Researcher: The target is a single-stranded DNA-binding protein from Gammaproteobacteria: MHIIKGTVLGVVDKGEPDKRWAIVALQTSAKDRDGFDVTTTVKARVFGDSIKNGLHNPYRQQVGVEVFMPVTCEVNDRYHNIDYLLAGTPLRLQEVRPQPAPNPAATAQQKAAGAN

The starting design is a minibinder of 65 residues: SLFMQILAPVRFLADVVKKSGKPDMLFTVIDGSRIEEVTAEELIKEAPPKYREKALEYFRKLLSQ

Here is the predicted structure of the unmutated complex.
Amino acid sequence: MHIIKGTVLGVVDKGEPDKRWAIVALQTSAKDRDGFDVTTTVKARVFGDSIKNGLHNPYRQQVGVEVFMPVTCEVNDRYHNIDYLLAGTPLRLQEVRPQPAPNPAATAQQKAAGAN
Amino acid sequence: SLFMQILAPVRFLADVVKKSGKPDMLFTVIDGSRIEEVTAEELIKEAPPKYREKALEYFRKLLSQ
Repeated sequence: MHIIKGTVLGVVDKGEPDKRWAIVALQTSAKDRDGFDVTTTVKARVFGDSIKNGLHNPYRQQVGVEVFMPVTCEVNDRYHNIDYLLAGTPLRLQEVRPQPAPNPAATAQQKAAGAN
Repeated sequence: SLFMQILAPVRFLADVVKKSGKPDMLFTVIDGSRIEEVTAEELIKEAPPKYREKALEYFRKLLSQ
């Protein structure tokens, strides 16, 4: 079981009315080797029981909030990559306070890596 | 309340662990480029200190059912 920590960017609905699916997107932050912030978008696809049970819908109300997103991994045979499939609603273990979405154009560096 | 927010993730983790049949199963937590493998109890210890003991107790109760 994989759990992705990130700030919710949103939910995008996909497909035809009789074959609905969705994407939940999180923005993640990391440090490069020199300690600068790098942001990345991580996406989970929503199919099958997950779309039927509406597991993606609570994420619509959490935009700008940092969450733990449960996913399963699926190997894509054609492109030899890994797809994330949504496996649960957003998990909150810490205080619920909205955070501003990271702005990659600003590249705001509040701390160096390893600094206290 | 914050404690009620914690009960849902604790139940989710307990359900996953029970379905796996492995009480010590590891979860892969991905935080940007940082990747850690942790047990469900290690994740629950991220809860605020005043709720941590109750959250762990609830988790263990769910596993025993």

How does it sit?

Modeller: All structures and outcomes here are computed predictions, assessed at the interface, and none is measured. The binder's first strand pairs with the target's N-terminal strand, with Thr28 and Ile30 making backbone hydrogen bonds along target Met1, Ile3 and Lys5. Binder Val29 rests on target Phe68, and binder Asp31 forms a salt bridge with target Lys5. The first helix covers a hydrophobic patch around target Pro70, Leu91 and Leu93.

Researcher: The first round changes binder phenylalanine 12 to asparagine, aspartate 31 to glutamate and glycine 32 to lysine. Phe12 lies against target Pro70, Gly88 and Leu91, Asp31 makes that salt bridge, and Gly32 grazes target Thr28 through Ala30. What happens?

Modeller: The variant ranks far worse, and the start remains the working design. It cannot be placed reliably, so new contacts are unknown. Removing an aromatic ring from the hydrophobic patch is one plausible cause.

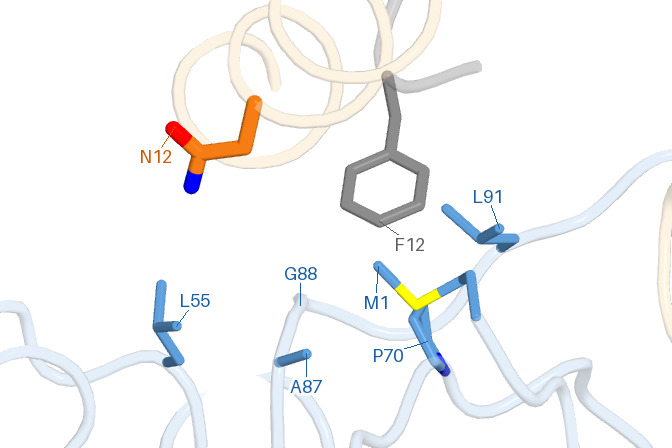
Phenylalanine 12 to asparagine is overlaid on the earlier pose, with the old side chain gray, the new one orange and target residues, including Pro70, Gly88 and Leu91, blue. Here and below, any dashes link polar atoms that lie close in one sampled model; some don't hold up in repeat predictions, and the text doesn't count them.

Researcher: What about leucine 2 to phenylalanine, valine 16 to glutamate and glutamate 46 to glutamine? On the target, Leu2 touches Glu95, Val16 touches Met1, and Glu46 brushes Leu93 and Gln94.

Modeller: The modelled interaction gets stronger, and all three enter the working design. Phe2 spans target Leu93 through Glu95, Glu16 keeps target Met1, and Gln46 stays marginal, while binder Ile30 loses target His2. An aromatic ring may suit position 2, though no replacement is isolated.

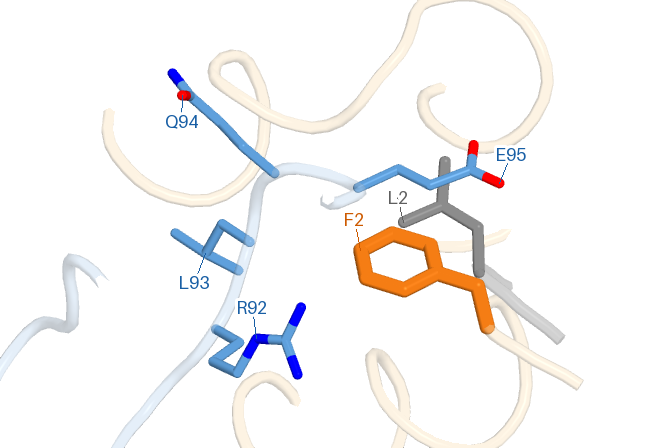
Leucine 2 to phenylalanine is shown beside target Leu93, Gln94 and Glu95.

Researcher: Next come phenylalanine 2 to leucine and threonine 28 to isoleucine. Phe2 covers that stretch, while Thr28 pairs with the target strand and touches its His2.

Modeller: This is predicted to bind worse. Leu2 retains only target Glu95, whereas Ile28 preserves threonine's contacts. The lost ring is a likely contributor, but isoleucine may also carry a cost.

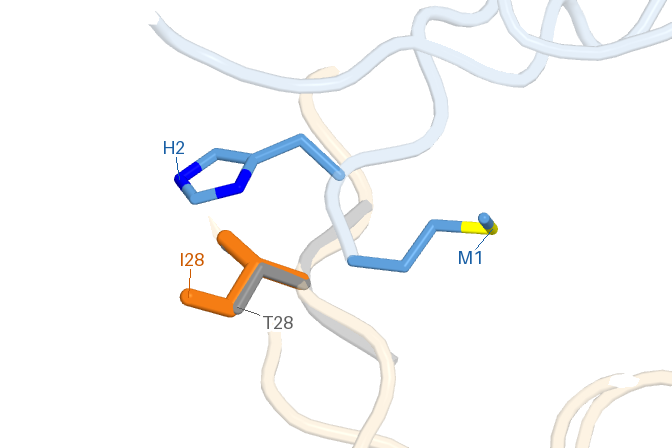
Threonine 28 to isoleucine appears beside target Met1 and His2.

Researcher: And phenylalanine 2 to leucine with isoleucine 30 to methionine? Besides its backbone bonds, Ile30 contacts target Tyr84.

Modeller: That ranks worse than the working design. Met30 keeps those contacts and adds target His2 and Ile4, while Leu2 again reaches only target Glu95. Whatever methionine adds apparently fails to compensate for the ring.

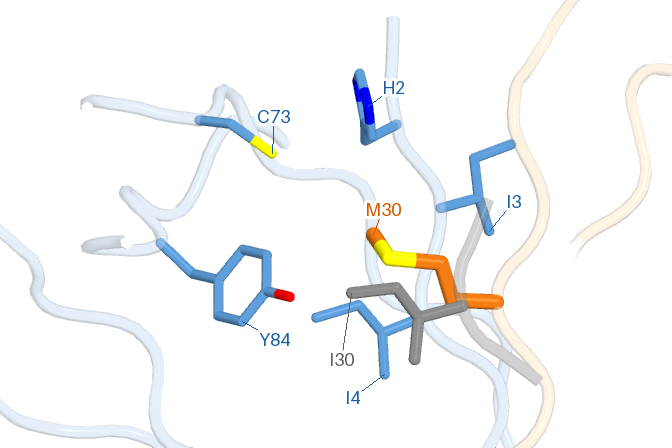
Isoleucine 30 to methionine is shown among target His2, Ile4 and Tyr84.

Researcher: How about leucine 43 to alanine and proline 48 to glutamine? Leu43, in the second helix, rests on target Phe68; Pro48, in the following loop, skims target Leu93 through Glu95.

Modeller: The pair is predicted to be deleterious. Both new residues merely graze target Leu93. Despite contacts gained by binder Phe12 and Ile30, alanine probably leaves target Phe68 less well covered.

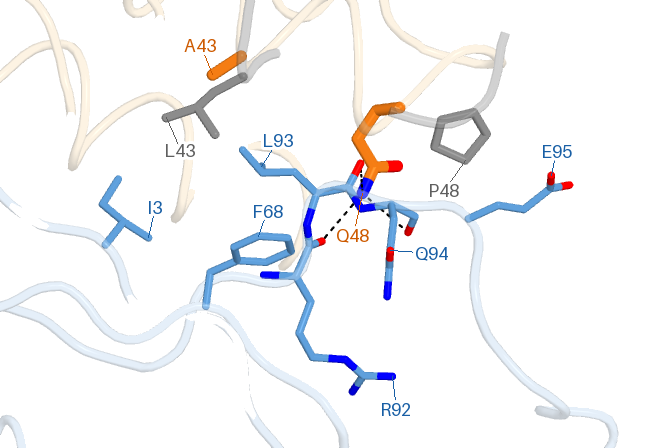
Leucine 43 to alanine and proline 48 to glutamine appear with target Phe68 and Leu93.

Researcher: Take phenylalanine 2 to histidine, aspartate 31 to tryptophan and proline 48 to lysine. Phe2 and, faintly, Pro48 touch target Leu93 through Glu95; Asp31 pairs with target Lys5.

Modeller: The modelled interaction gets weaker. His2 loses target Leu93, and Trp31 touches target Lys5 without balancing its charge. Lys48 gains a salt bridge to target Glu95, which seems insufficient to offset the other changes.

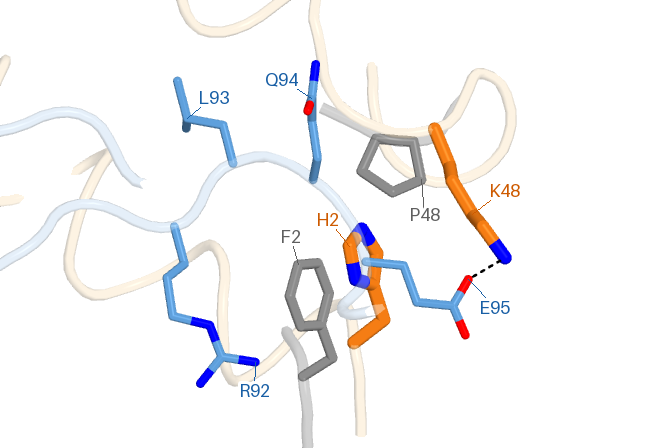
Phenylalanine 2 to histidine and proline 48 to lysine are drawn beside target Leu93 through Glu95.

Researcher: Suppose phenylalanine 2 to histidine comes with isoleucine 30 to glutamate and tyrosine 51 to histidine. Ile30 meets target Tyr84, and Tyr51, in the third helix, just reaches target Glu95.

Modeller: This is predicted to be neutral, so the working design stands. His2 hydrogen bonds to the backbone of target Leu93 and Gln94. Glu30 keeps the strand pairing and hydrogen bonds to target Tyr84, while His51 has no lasting contact. Polar bonds may substitute for lost packing.

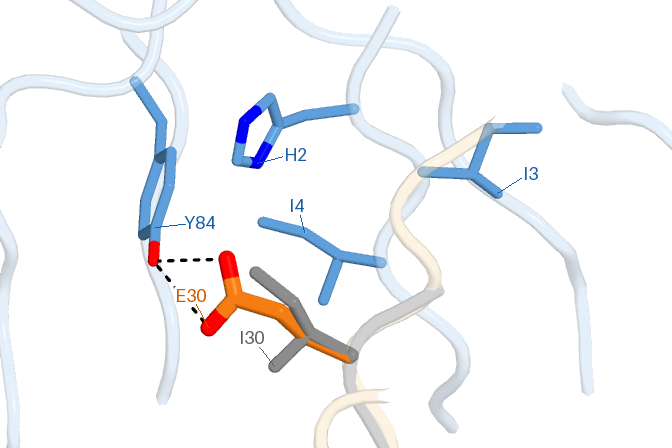
Isoleucine 30 to glutamate is shown near target Ile3 and Tyr84.

Researcher: What follows from phenylalanine 2 to isoleucine, valine 29 to glutamate and aspartate 31 to threonine? Their target partners are Leu93 through Glu95, Phe68 and Lys5, respectively.

Modeller: Predicted binding is far worse, with no dependable pose. Burying a charge against target Phe68 could be costly, as could losing the ring and the salt bridge.

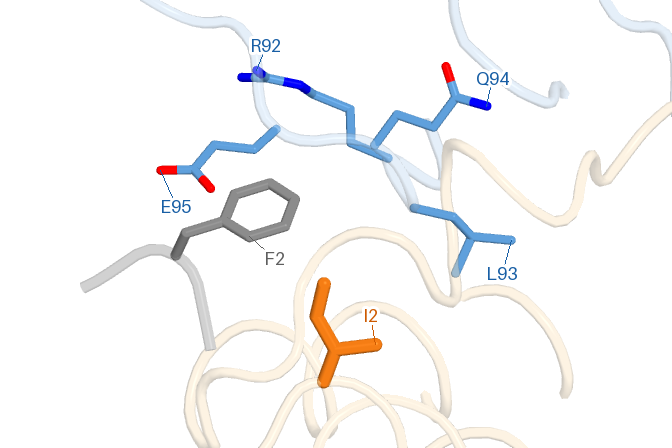
Phenylalanine 2 to isoleucine is overlaid on the earlier pose beside target Leu93 through Glu95.

Researcher: Now phenylalanine 2 to histidine with tyrosine 51 to phenylalanine. Both old residues reach target Glu95, Tyr51 only lightly.

Modeller: It ranks about the same and is not kept. His2 touches only target Glu95, and Phe51 makes no consistent contact. A flat ring may be what position 2 needs; contacts alone do not explain why histidine fares better here than leucine did.

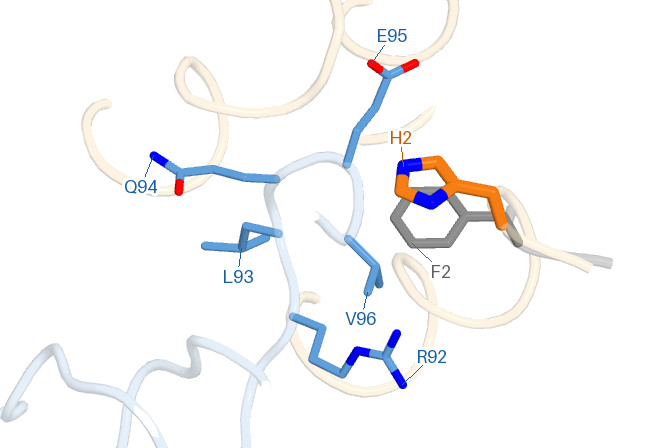
Phenylalanine 2 to histidine appears alongside target Arg92 through Val96.

Researcher: What of valine 29 to alanine and proline 48 to alanine? Val29 sits on target Phe68, and Pro48 skirts target Leu93 through Glu95.

Modeller: The modelled interaction gets much weaker. Ala29 only grazes target Ile3, Ala48 has no stable contact, and binder Pro9 loses target Leu93, although binder Ile30 gains target His2 and Ile4. Shrinking valine probably leaves a gap over target Phe68.

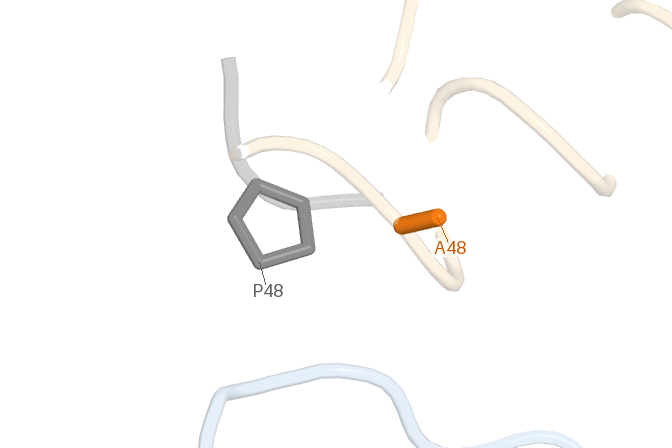
Proline 48 to alanine is shown with the old binder overlaid on the new pose and no target residue close enough to draw.

Researcher: Another round combines phenylalanine 27 to isoleucine, proline 48 to lysine and tyrosine 51 to histidine. Phe27, on the strand, lies against target Met1 and Ile3; the others brush the region around target Glu95.

Modeller: It ranks far worse and has no reliable placement. The other two replacements have each appeared without losing the pose, which points to Ile27, perhaps unable to fill the ring's space.

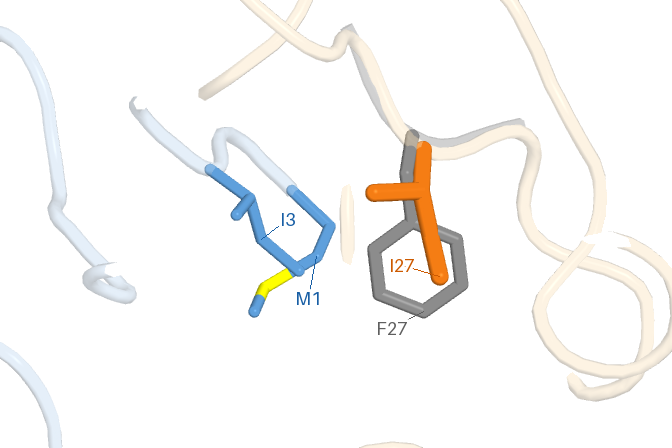
Phenylalanine 27 to isoleucine is drawn with target Met1 and Ile3.

Researcher: And glycine 32 to glutamate, alanine 47 to isoleucine and tyrosine 51 to lysine? All touch the target lightly: Gly32 at Thr28 through Ala30, Ala47 at Leu93, Tyr51 at Glu95.

Modeller: Together they are predicted to be strongly deleterious. With the pose uncertain, contacts cannot say why. The binder's loop may need glycine's backbone freedom, or isoleucine may crowd position 47.

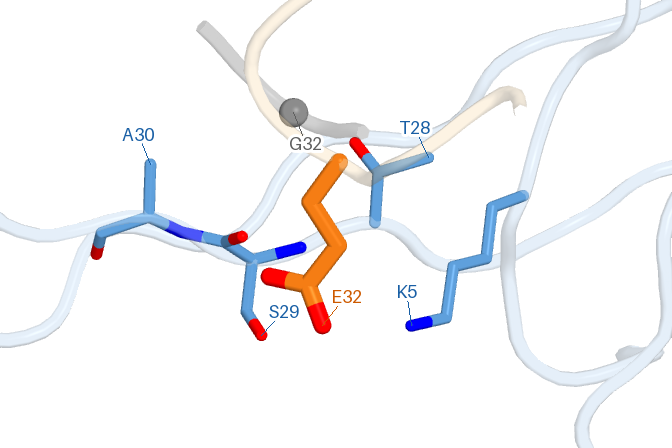
Glycine 32 to glutamate is overlaid on the earlier pose near target Lys5 and Thr28 through Ala30.

Researcher: Consider lysine 45 to glutamate and alanine 47 to valine. Lys45, in the second helix, has no regular partner, and Ala47 just reaches target Leu93.

Modeller: This is predicted to bind better and becomes the working design. Val47 settles against target Leu93, which binder Leu43 now contacts too. Glu45 stays out of contact, so fuller hydrophobic packing is the likelier reason, though a charge effect is possible.

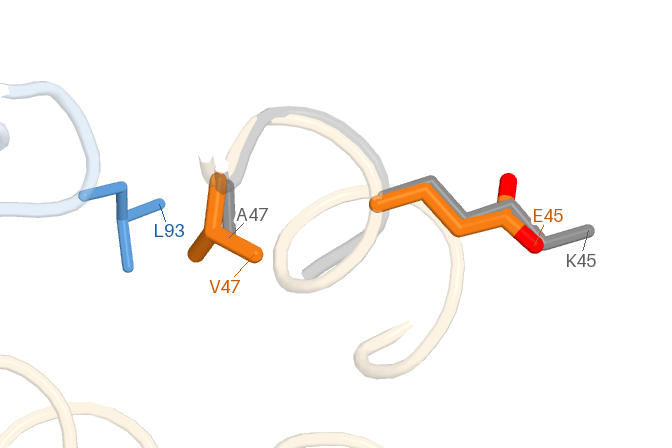
Alanine 47 to valine and lysine 45 to glutamate appear with target Leu93.

Researcher: What about methionine 25 to leucine, leucine 26 to phenylalanine and glycine 32 to glutamine? These loop residues flank the binder's strand, the first two grazing target Met1 and the glycine target Thr28 and Ser29. First, though, take phenylalanine 27 to methionine with valine 29 to threonine, a separate round. Phe27 covers target Met1 and Ile3, and Val29 covers target Phe68.

Modeller: The strand pair ranks far worse. The binder shifts, bringing Met27 onto target Phe68 and Leu93 and leaving Thr29 loosely near target Pro90 through Arg92. The original hydrophobic side chains probably hold the strand in place.

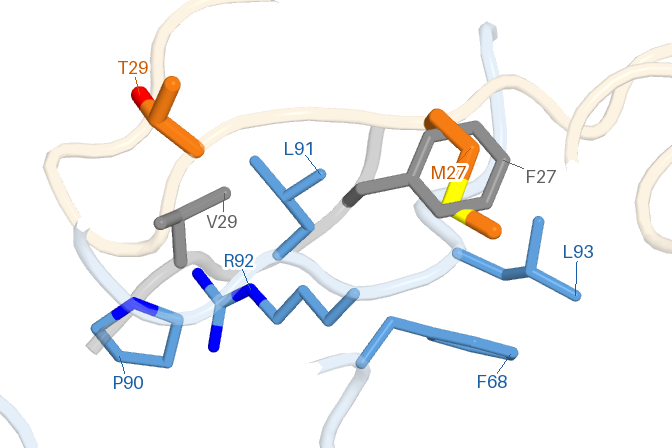
Phenylalanine 27 to methionine and valine 29 to threonine appear near target Phe68, Leu91 and Leu93, with the old binder overlaid on the new pose.

Researcher: And the loop round, methionine 25 to leucine, leucine 26 to phenylalanine and glycine 32 to glutamine?

Modeller: It is predicted to bind much worse, without a trustworthy pose. Every variant replacing binder Gly32 shares that fate, suggesting the loop needs glycine, although it never changes alone.

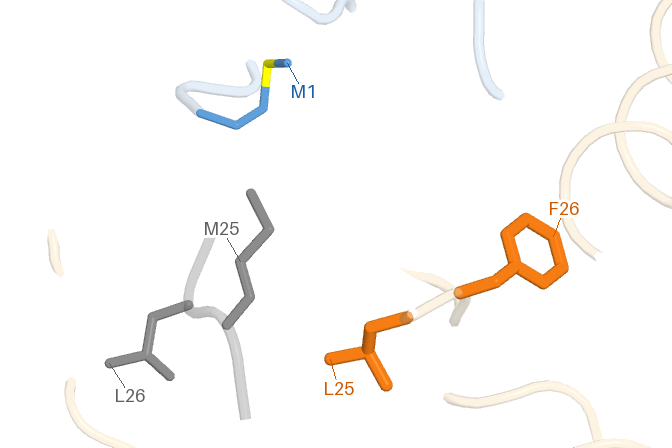
Methionine 25 to leucine and leucine 26 to phenylalanine are overlaid on the earlier pose beside target Met1.

Researcher: Next are proline 9 to alanine, serine 33 to aspartate and isoleucine 44 to leucine. Pro9 contacts target Leu91 and Leu93, Ser33 skims target Ser29 and Ala30, and Ile44 has no settled partner.

Modeller: The set is predicted to be beneficial and joins the working design. On the target, Ala9 keeps Leu91, Asp33 meets Ala30, and Leu44 brushes Leu93. Binder Gln5 gains target Arg92 and binder Gln46 gains target Phe68, while binder Ile30 loses target Tyr84. Removing proline may regularize the first helix, but the contributions cannot be separated.

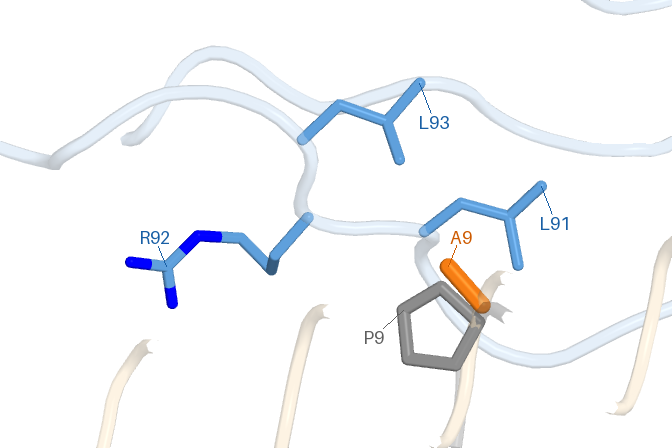
Proline 9 to alanine is shown beside target Leu91, Arg92 and Leu93.

Researcher: How do leucine 43 to glutamate, leucine 44 to methionine and proline 48 to arginine fare? Leu43 contacts target Phe68 and Leu93; the others graze that leucine.

Modeller: The modelled interaction gets far weaker, and no convincing pose emerges. A carboxylate between two hydrophobic target residues is the likeliest problem.

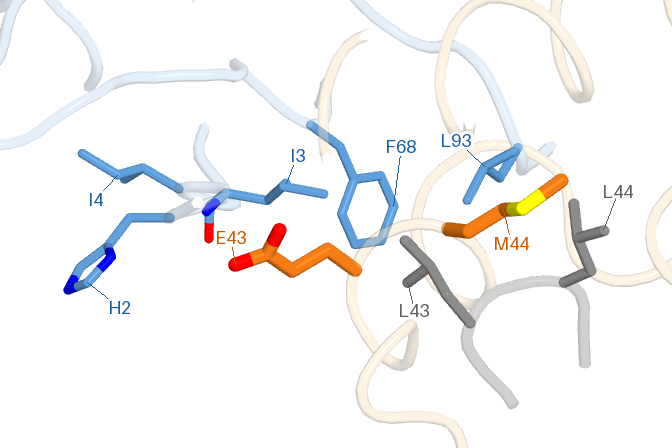
Leucine 43 to glutamate and leucine 44 to methionine are overlaid on the earlier pose near target Phe68 and Leu93.

Researcher: And glutamine 5 to arginine with phenylalanine 12 to lysine? Gln5 hydrogen bonds to target Arg92, and Phe12 covers target Met1, Pro70 and Leu91.

Modeller: That ranks worse. Arg5 loses the hydrogen bond and puts a positive charge beside target Arg92. Lys12 keeps target Leu91 and hydrogen bonds to target Thr89, but gives up the other partners. Repulsion and lost packing probably outweigh binder Ile30's added contacts with target Ile4 and Tyr84.

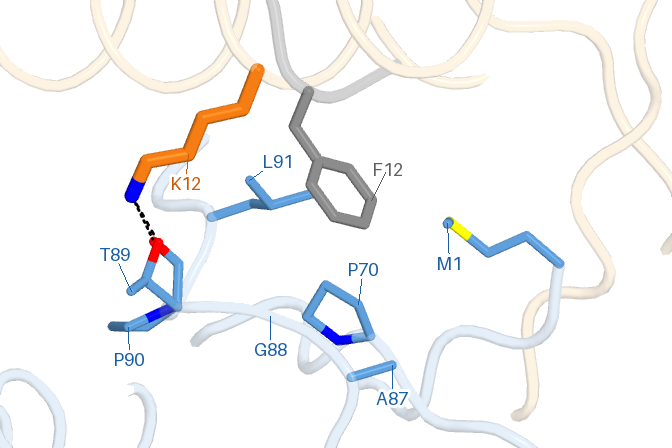
Phenylalanine 12 to lysine is drawn among target Met1, Pro70, Thr89 and Leu91.

Researcher: Which design is best overall?

Modeller: The working design, which ranks far better than the start and has a confidently predicted interface: SFFMQILAAVRFLADEVKKSGKPDMLFTVIDGDRIEEVTAEELLEQVPPKYREKALEYFRKLLSQ

It carries Phe2, Ala9, Glu16, Asp33, Leu44, Glu45, Gln46 and Val47.

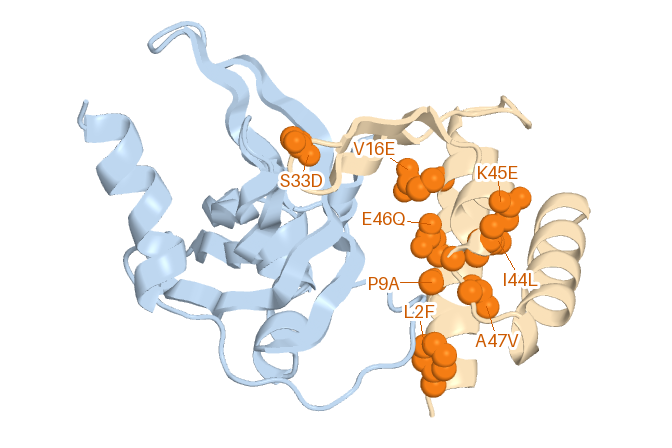
The final complex shows the target in pale blue and the binder in pale orange, with side chains that differ from the start as orange spheres.

Researcher: What does this target want from a binder?

Modeller: The predictions favor a strand paired with the target's N-terminus through the backbone at binder positions 28 and 30. Around it, they favor aromatic Phe27 against target Met1 and Ile3, hydrophobic Val29 against target Phe68, and acidic Asp31 facing target Lys5. Binder Phe12 covers target Pro70 and Leu91, while aliphatic Leu43 and Val47 enclose target Leu93. At the edge, a ring suits binder position 2, and neutral, polar Gln5 suits target Arg92.

Because replacements come in groups, the cautions are inferences: avoid shrinking or charging binder positions 29 and 43, removing the rings at 12 and 27, replacing Gly32, or placing positive charge beside target Arg92.